# Editing a minibinder against a Marivita HdeA/HdeB family protein

The starting design is an 88-residue helical minibinder that lays its second and third helices across a mostly helical face of the target, an HdeA/HdeB family protein from Marivita. All structures and binding outcomes here are computed, with no measured affinities behind them.

Target sequence: MIRTAFATCALVLSLASPTVAQNAAKEAECRKQGQIATNIMSERKSGSNARRAERRVIRSLPDDANNYEVAIPALVAWIYSLPEDQMTPEVSNALYQACLAQ

Starting design: SRQARINAEVLRLEQTLAGAIRRLARLMRAAGPISRNAREFLRSSREIIRAMARKRRRNEATEGDIGVLLDMVVAVRAAAKLVLEAAA

In silico complex, binder last:
């Protein structure tokens, strides 16, 4: 007869250390900053001026990112200052990497 | 106290952000004429420092304000990196 001996030790191995959980939270936070830059670049590529982009990006902020609202006008001004050929995913990656380095 | 720790961290980040802005402005001037949008970014970034200083002096600064200043330091440093890469 086949015995069902499923290892319950998987629950023990799934317990993340505080350091691993903190790294995951930081990466999620830094990903949000990169996403804001992506959203601003999308607005500029769609033809929005800086004021419209600012309003739309603020309105689209998820509830857990409302703290970024104060920074949005400056970030829009920055991204709108870029030459069009420099509006690439590397803008968002630069924010993400600088956030991780904090 | 908790408020005193917040005020000290806000002041430290105001100074860090101000230094990052000065460096970015120098890099931008070296690269050529500064566009209207780039001048607006520098102006807006400095205004955030002044607004945070006002809140700190009134004991109204919050943990959220620390987060805003950190985000601005990140953005200014990222902008400086991109200016340097474009000049290379």

On binder helix 2, N37 hydrogen-bonds to the backbone of target Y80, and F41 lies against target A74, A77 and W78. Helix 3 covers a longer strip, from target V70 and Q33 to W78 and V91. Each variant is built on the current lead, initially this design, and compared with it.

## L70R

Binder L70, on helix 3, only grazes target Q102. With arginine here, the design is predicted to bind far more tightly, and it becomes the current lead.

R70 hardly reaches that glutamine either, so its own contacts don't explain the gain. Other parts shift: binder I48 meets target A71, and binder D71 now hydrogen-bonds to target Q33 through its backbone.

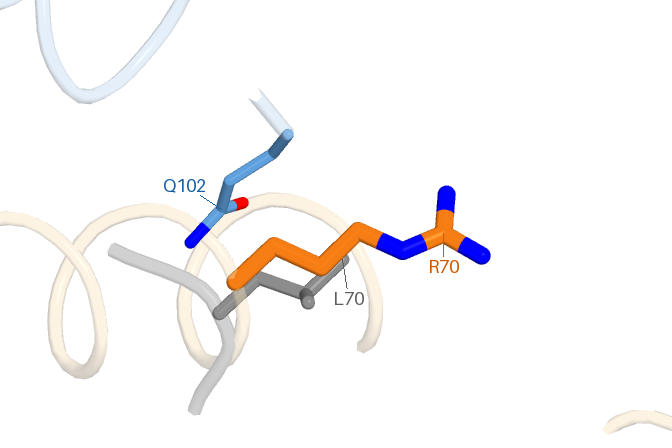
L70R beside target Q102, with the old side chain in gray, the new one in orange and target residues in blue. Dashes in these pictures mark polar contacts in a single prediction; the text counts only contacts that most of the models share.

## A86Y

Binder A86, late in helix 3, sits just within reach of target Q86. Computed binding goes down with tyrosine in its place. The ring does rest against that glutamine, but may be too bulky or rigid to sit there comfortably.

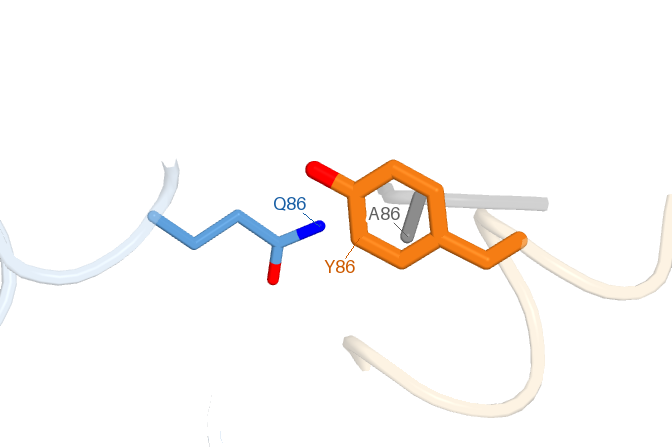
A86Y with target Q86.

## S44T

This edit adds a methyl group to binder S44, which faces target A74 from helix 2. The variant is predicted to bind far more weakly.

Threonine keeps that contact, but binder I48 leaves target A71 and binder D71 loses a hydrogen bond to target Y68, while helix 3 gains some packing. A branched side chain in such close quarters probably changes how both helices sit.

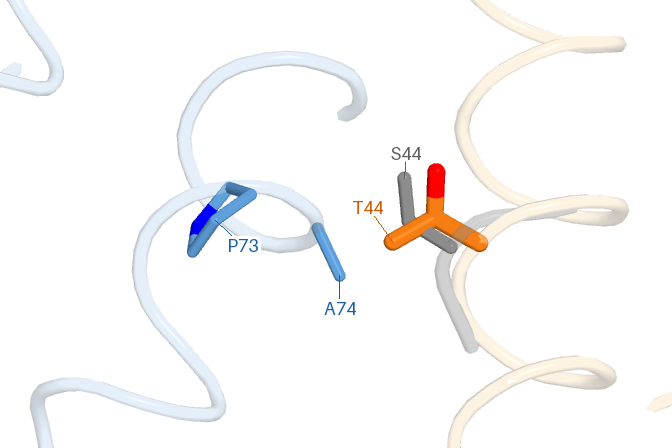
S44T near target P73 and A74.

## D71L

Binder D71, on helix 3, hydrogen-bonds to target Q33 and Y68, with its negative charge close to target E29. Swapping it for leucine sends computed binding sharply up, and the edit joins L70R in the current lead.

L71 gives up the hydrogen bonds but still touches target Q33 and Y68, and also reaches target L75 and L95. Likely it both relieves charge repulsion and fills a hydrophobic pocket, where burying a carboxylate would be costly.

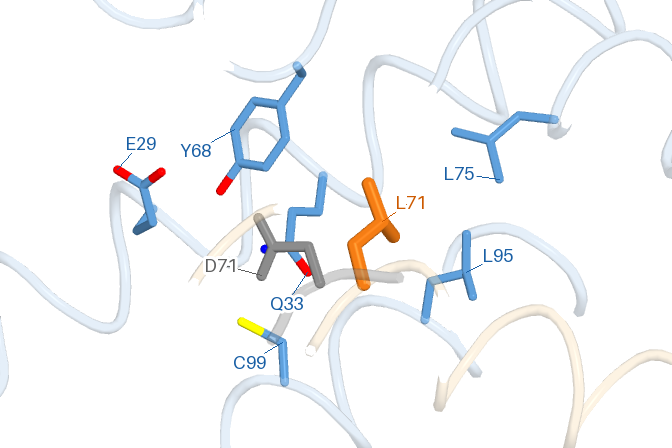
D71L among target E29, Q33, Y68, L75 and L95.

## A86Q

Glutamine replaces binder A86, the alanine that skims target Q86. Predicted binding stays about level, so the edit is not kept. The new side chain meets target P83 and Q86, perhaps offsetting the lost backbone hydrogen bond from binder L82 to target Q86. Its flexibility may be why it fares better than tyrosine.

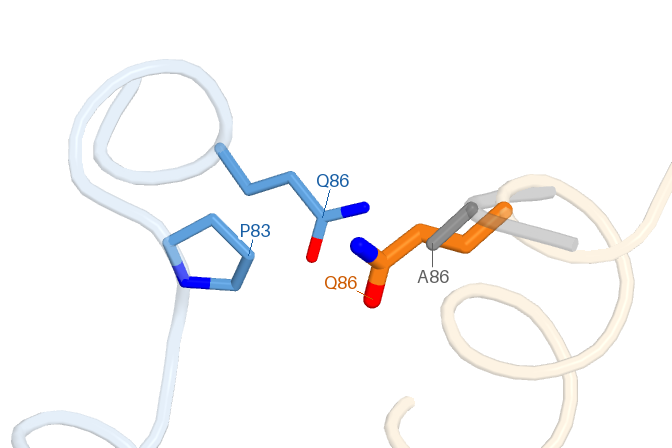
A86Q beside target P83 and Q86.

## N37Y

Binder N37 touches target Y80 and S81 and hydrogen-bonds to the former's backbone. The tyrosine variant is predicted to bind about as well as the current lead. It loses the hydrogen bond but retains both neighbors and reaches target A50, so added surface plausibly compensates.

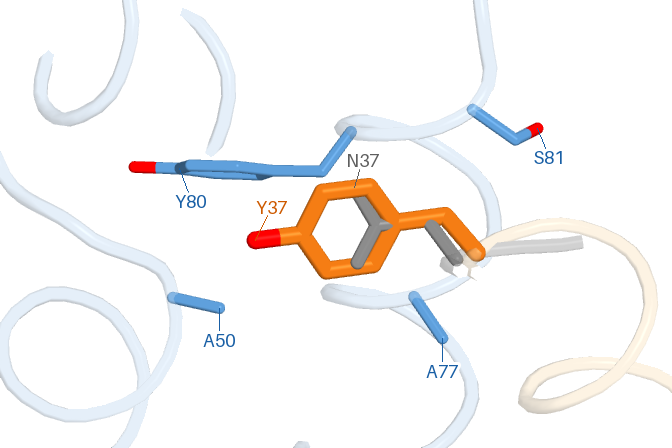
N37Y with target A50, Y80 and S81.

## S35T

Binder S35 lies in a loop and brushes target S81. Threonine leaves computed binding essentially unchanged. Its contact is just as marginal, and the loop presumably has room for a methyl group that binder position 44 lacks.

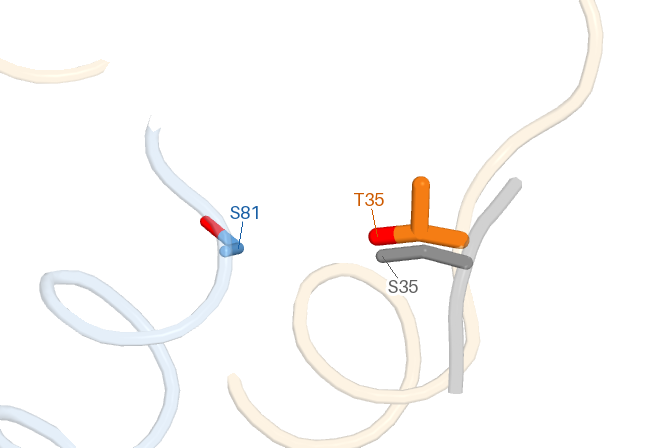
S35T next to target S81.

## A75L

Binder A75, in the middle of helix 3, rests against target W78. Enlarging it to leucine makes little difference to predicted binding. The leucine adds contacts with target L75 and L95, but binder L71 loses touch with target L75, suggesting that the two side chains compete for space.

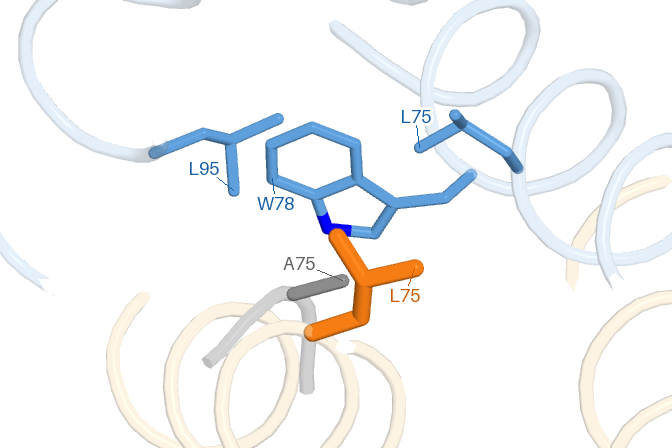
A75L among target L75, W78 and L95.

## L82I

In the current lead, binder L82 on helix 3 touches target Q86 and hydrogen-bonds to it through its backbone. With isoleucine, computed binding holds steady. The residue trades those interactions for contact with target L82, apparently an even exchange.

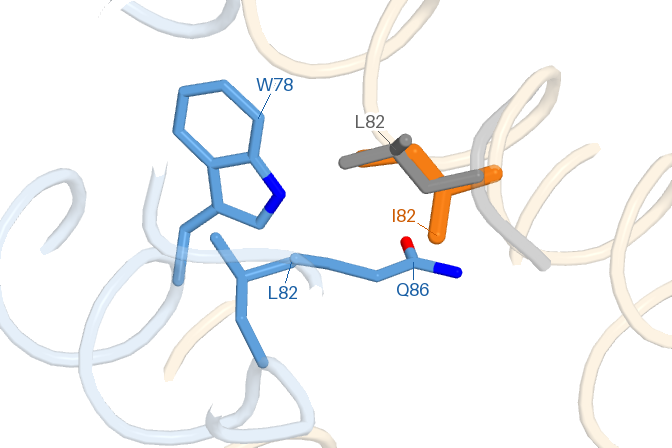
L82I with target W78, L82 and Q86.

## S45T

Binder S45, on helix 2, makes only glancing contact with target A74. The threonine variant is predicted to bind much the same. It remains at the fringe of the interface, which may explain why this position accepts branching when the preceding one doesn't.

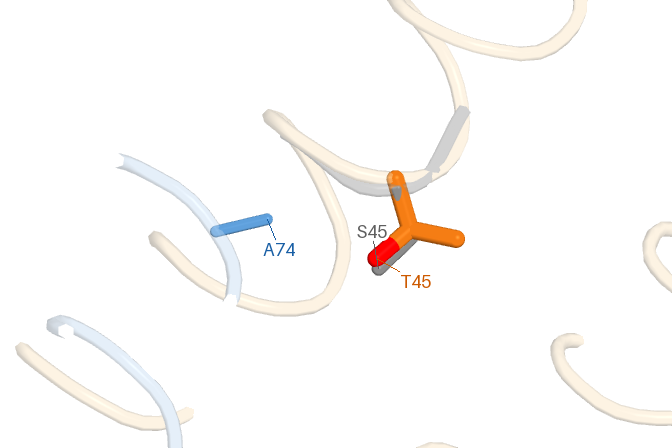
S45T near target A74.

## V68Y

Binder V68, on helix 3, nestles against target Y68 and V70. With tyrosine here, the design is predicted to bind far worse.

The ring contacts target V70 and A71, leaving target Y68. Over on helix 2, binder F41 and S44 lose target A74, and binder E40 loses target A77. The large ring seems to act as a wedge, lifting that helix away.

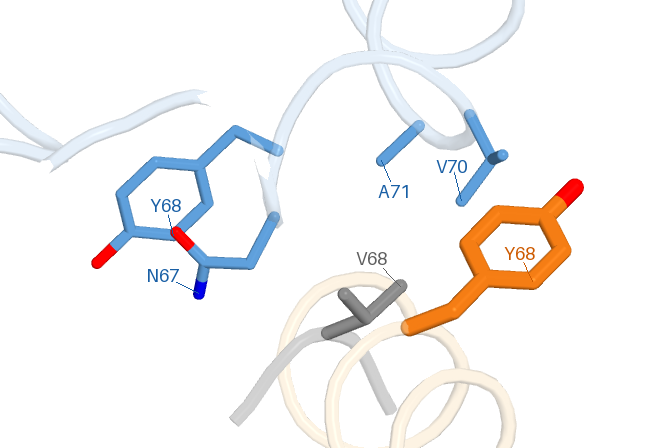
V68Y among target N67, Y68, V70 and A71.

## A75M

Methionine takes the place of binder A75 against target W78. Computed binding goes down.

Like leucine, it reaches target L75 at the expense of binder L71. This time binder L82 also loses its hold on target Q86. Since leucine is tolerated, the problem may be methionine's longer reach or the cost of ordering its flexible chain.

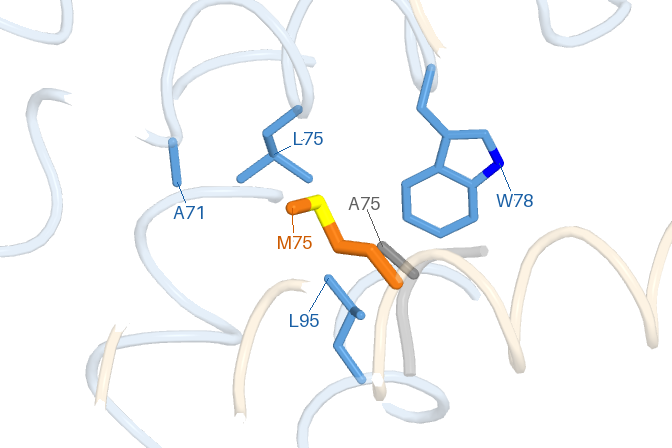
A75M with target A71, L75, W78 and L95.

## R70Y

Binder R70 leans against target Q102 in the current lead. Changing it to tyrosine has no clear effect on predicted binding. The ring makes the same contact, which suggests that positive charge is not essential here.

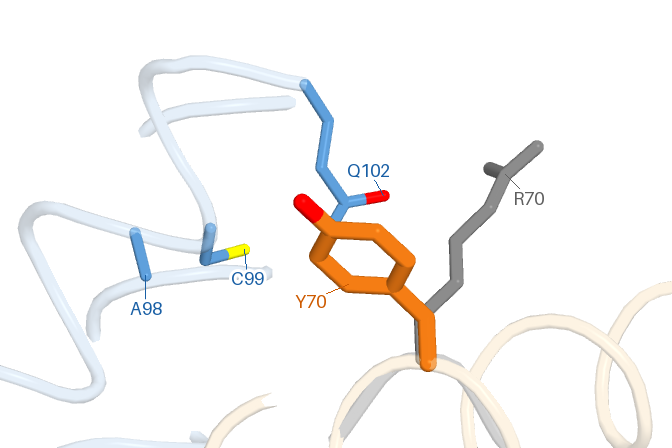
R70Y beside target A98, C99 and Q102.

## V68I

Isoleucine adds one carbon to binder V68, which contacts target Y68 and V70. Computed binding is about the same. The side chain keeps target V70 and exchanges target Y68 for N67. Unlike tyrosine, it seems small enough to leave helix 2 seated on target A74 and A77.

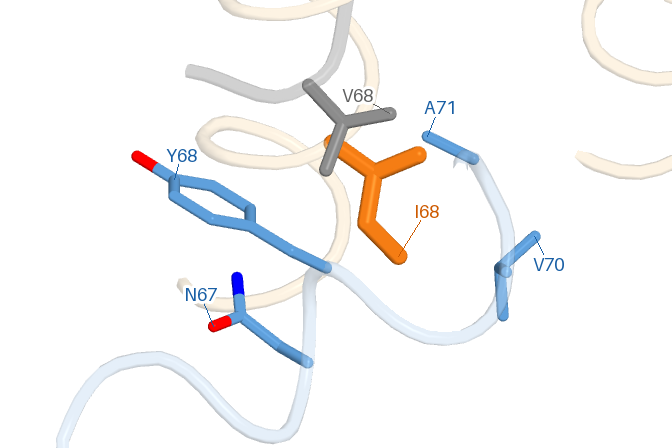
V68I among target N67, Y68, V70 and A71.

## G19R

Binder G19, on helix 1, has no lasting contact with the target. The arginine variant is predicted to bind neither better nor worse. It finds no stable partner either, and although arginine generally suits a helix better than glycine, no benefit shows here.

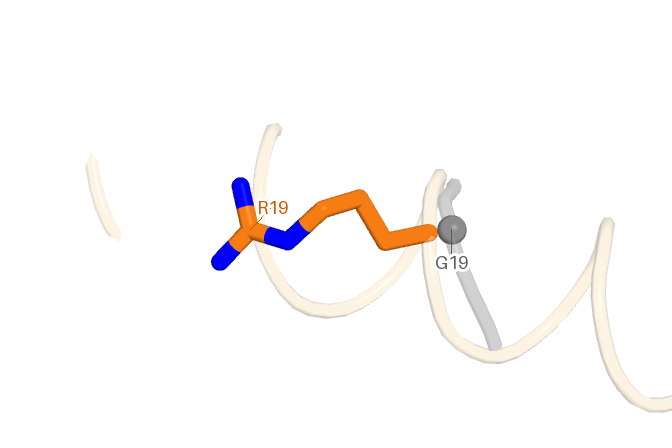
G19R, with no target residue close enough to be drawn.

## L71R

Arginine replaces binder L71 in the pocket lined by target Q33, Y68, L75 and L95. The variant is predicted to bind much more weakly.

R71 forms a salt bridge with target E29 and hydrogen bonds with target Q33 and Y68, yet loses both target leucines. With aspartate and arginine each far behind leucine, hydrophobic filling appears to matter more here than matching the nearby charge.

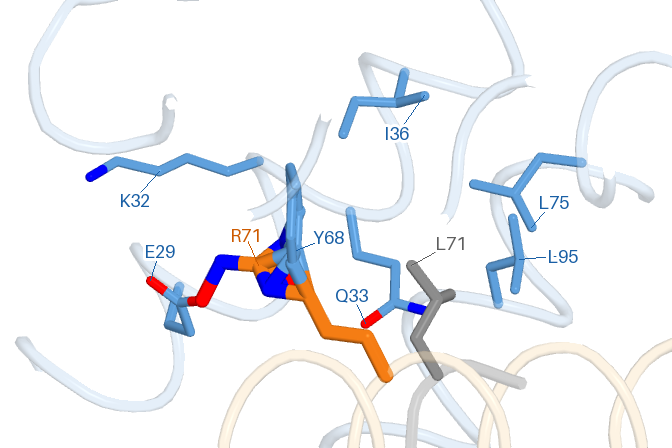
L71R among target E29, Q33, Y68, L75 and L95.

## E40R

This edit reverses the charge of binder E40, which lies over target A77 from helix 2. Computed binding hardly moves. Arginine keeps that contact and adds a salt bridge to target E54, which may bring little because water competes for exposed charges.

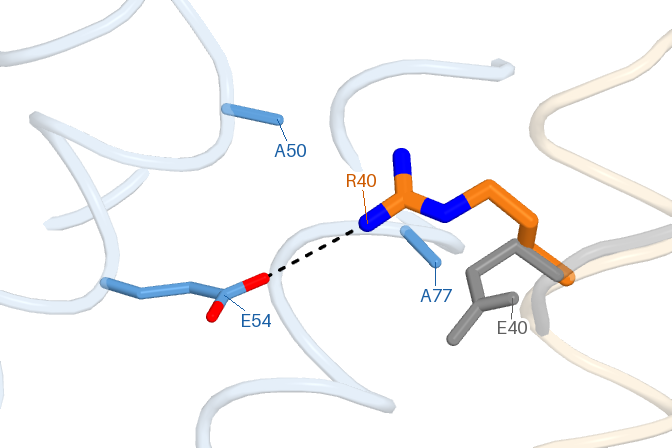
E40R with target A50, E54 and A77.

## G64T

Binder G64, early in helix 3, hydrogen-bonds through its backbone to target N67. Threonine gives about equal predicted binding. The bond survives and the side chain now touches the same asparagine, while gains and losses elsewhere seem to cancel.

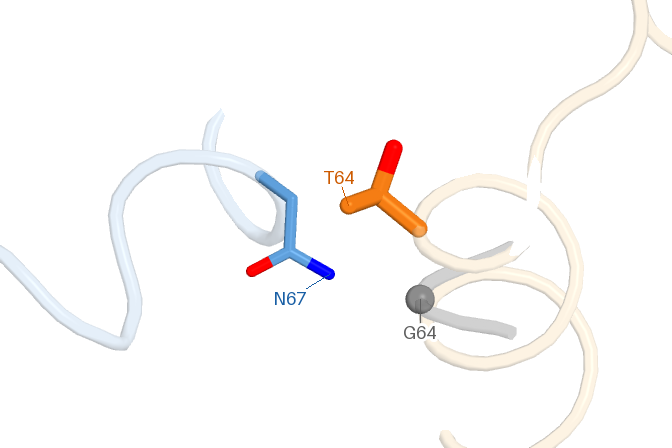
G64T next to target N67.

## V74N

Binder V74, on helix 3, contacts target L95 and A98 in the current lead. With asparagine, the design is predicted to bind more tightly, and the edit is carried forward.

N74 hydrogen-bonds to target Q33 and Q102 while lying against target A98 and C99. Binder A78 also picks up target A94 and L95. The likely advantage is an amide that links the target's glutamines while a neighbor covers the hydrophobic surface.

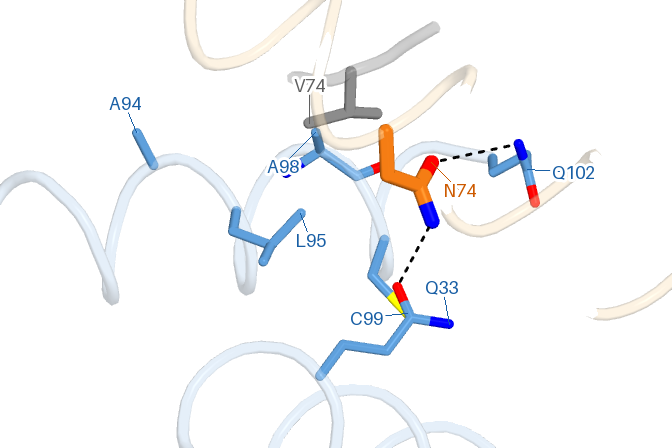
V74N among target Q33, L95, A98, C99 and Q102.

## What this target wants from a binder

The best design overall combines L70R, D71L and V74N. It is predicted to bind far better than the start, and its interface is modelled with confidence.

Final design: SRQARINAEVLRLEQTLAGAIRRLARLMRAAGPISRNAREFLRSSREIIRAMARKRRRNEATEGDIGVLRLMVNAVRAAAKLVLEAAA

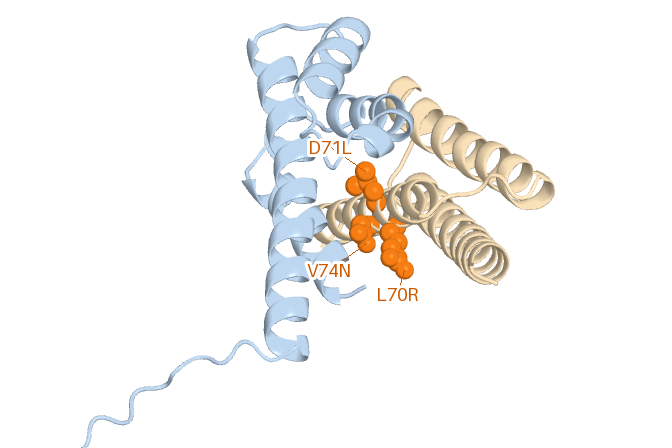
The final complex, with the target in pale blue, the binder in pale orange and the side chains that differ from the start as orange spheres.

The predictions favor a hydrophobic center with well-placed polar groups beside it. On binder helix 3, that means leucine at 71 for the pocket around target Y68 and L75, and asparagine at 74 for target Q33 and Q102. At binder position 70, arginine does far better than leucine for unclear reasons, and tyrosine serves about as well. Binder F41, A78 and A79 cover target W78, though no variant tests them.

The closely fitted binder positions favor modest side chains: serine at 44, valine or isoleucine at 68, and alanine or leucine at 75. The predictions argue most strongly against a charge at 71, threonine at 44 and tyrosine at 68, and also against methionine at 75 and tyrosine at 86. Extra contacts around the rim, even a salt bridge, bring no clear computed gain, so the priority appears to be filling the pocket while keeping both helices seated.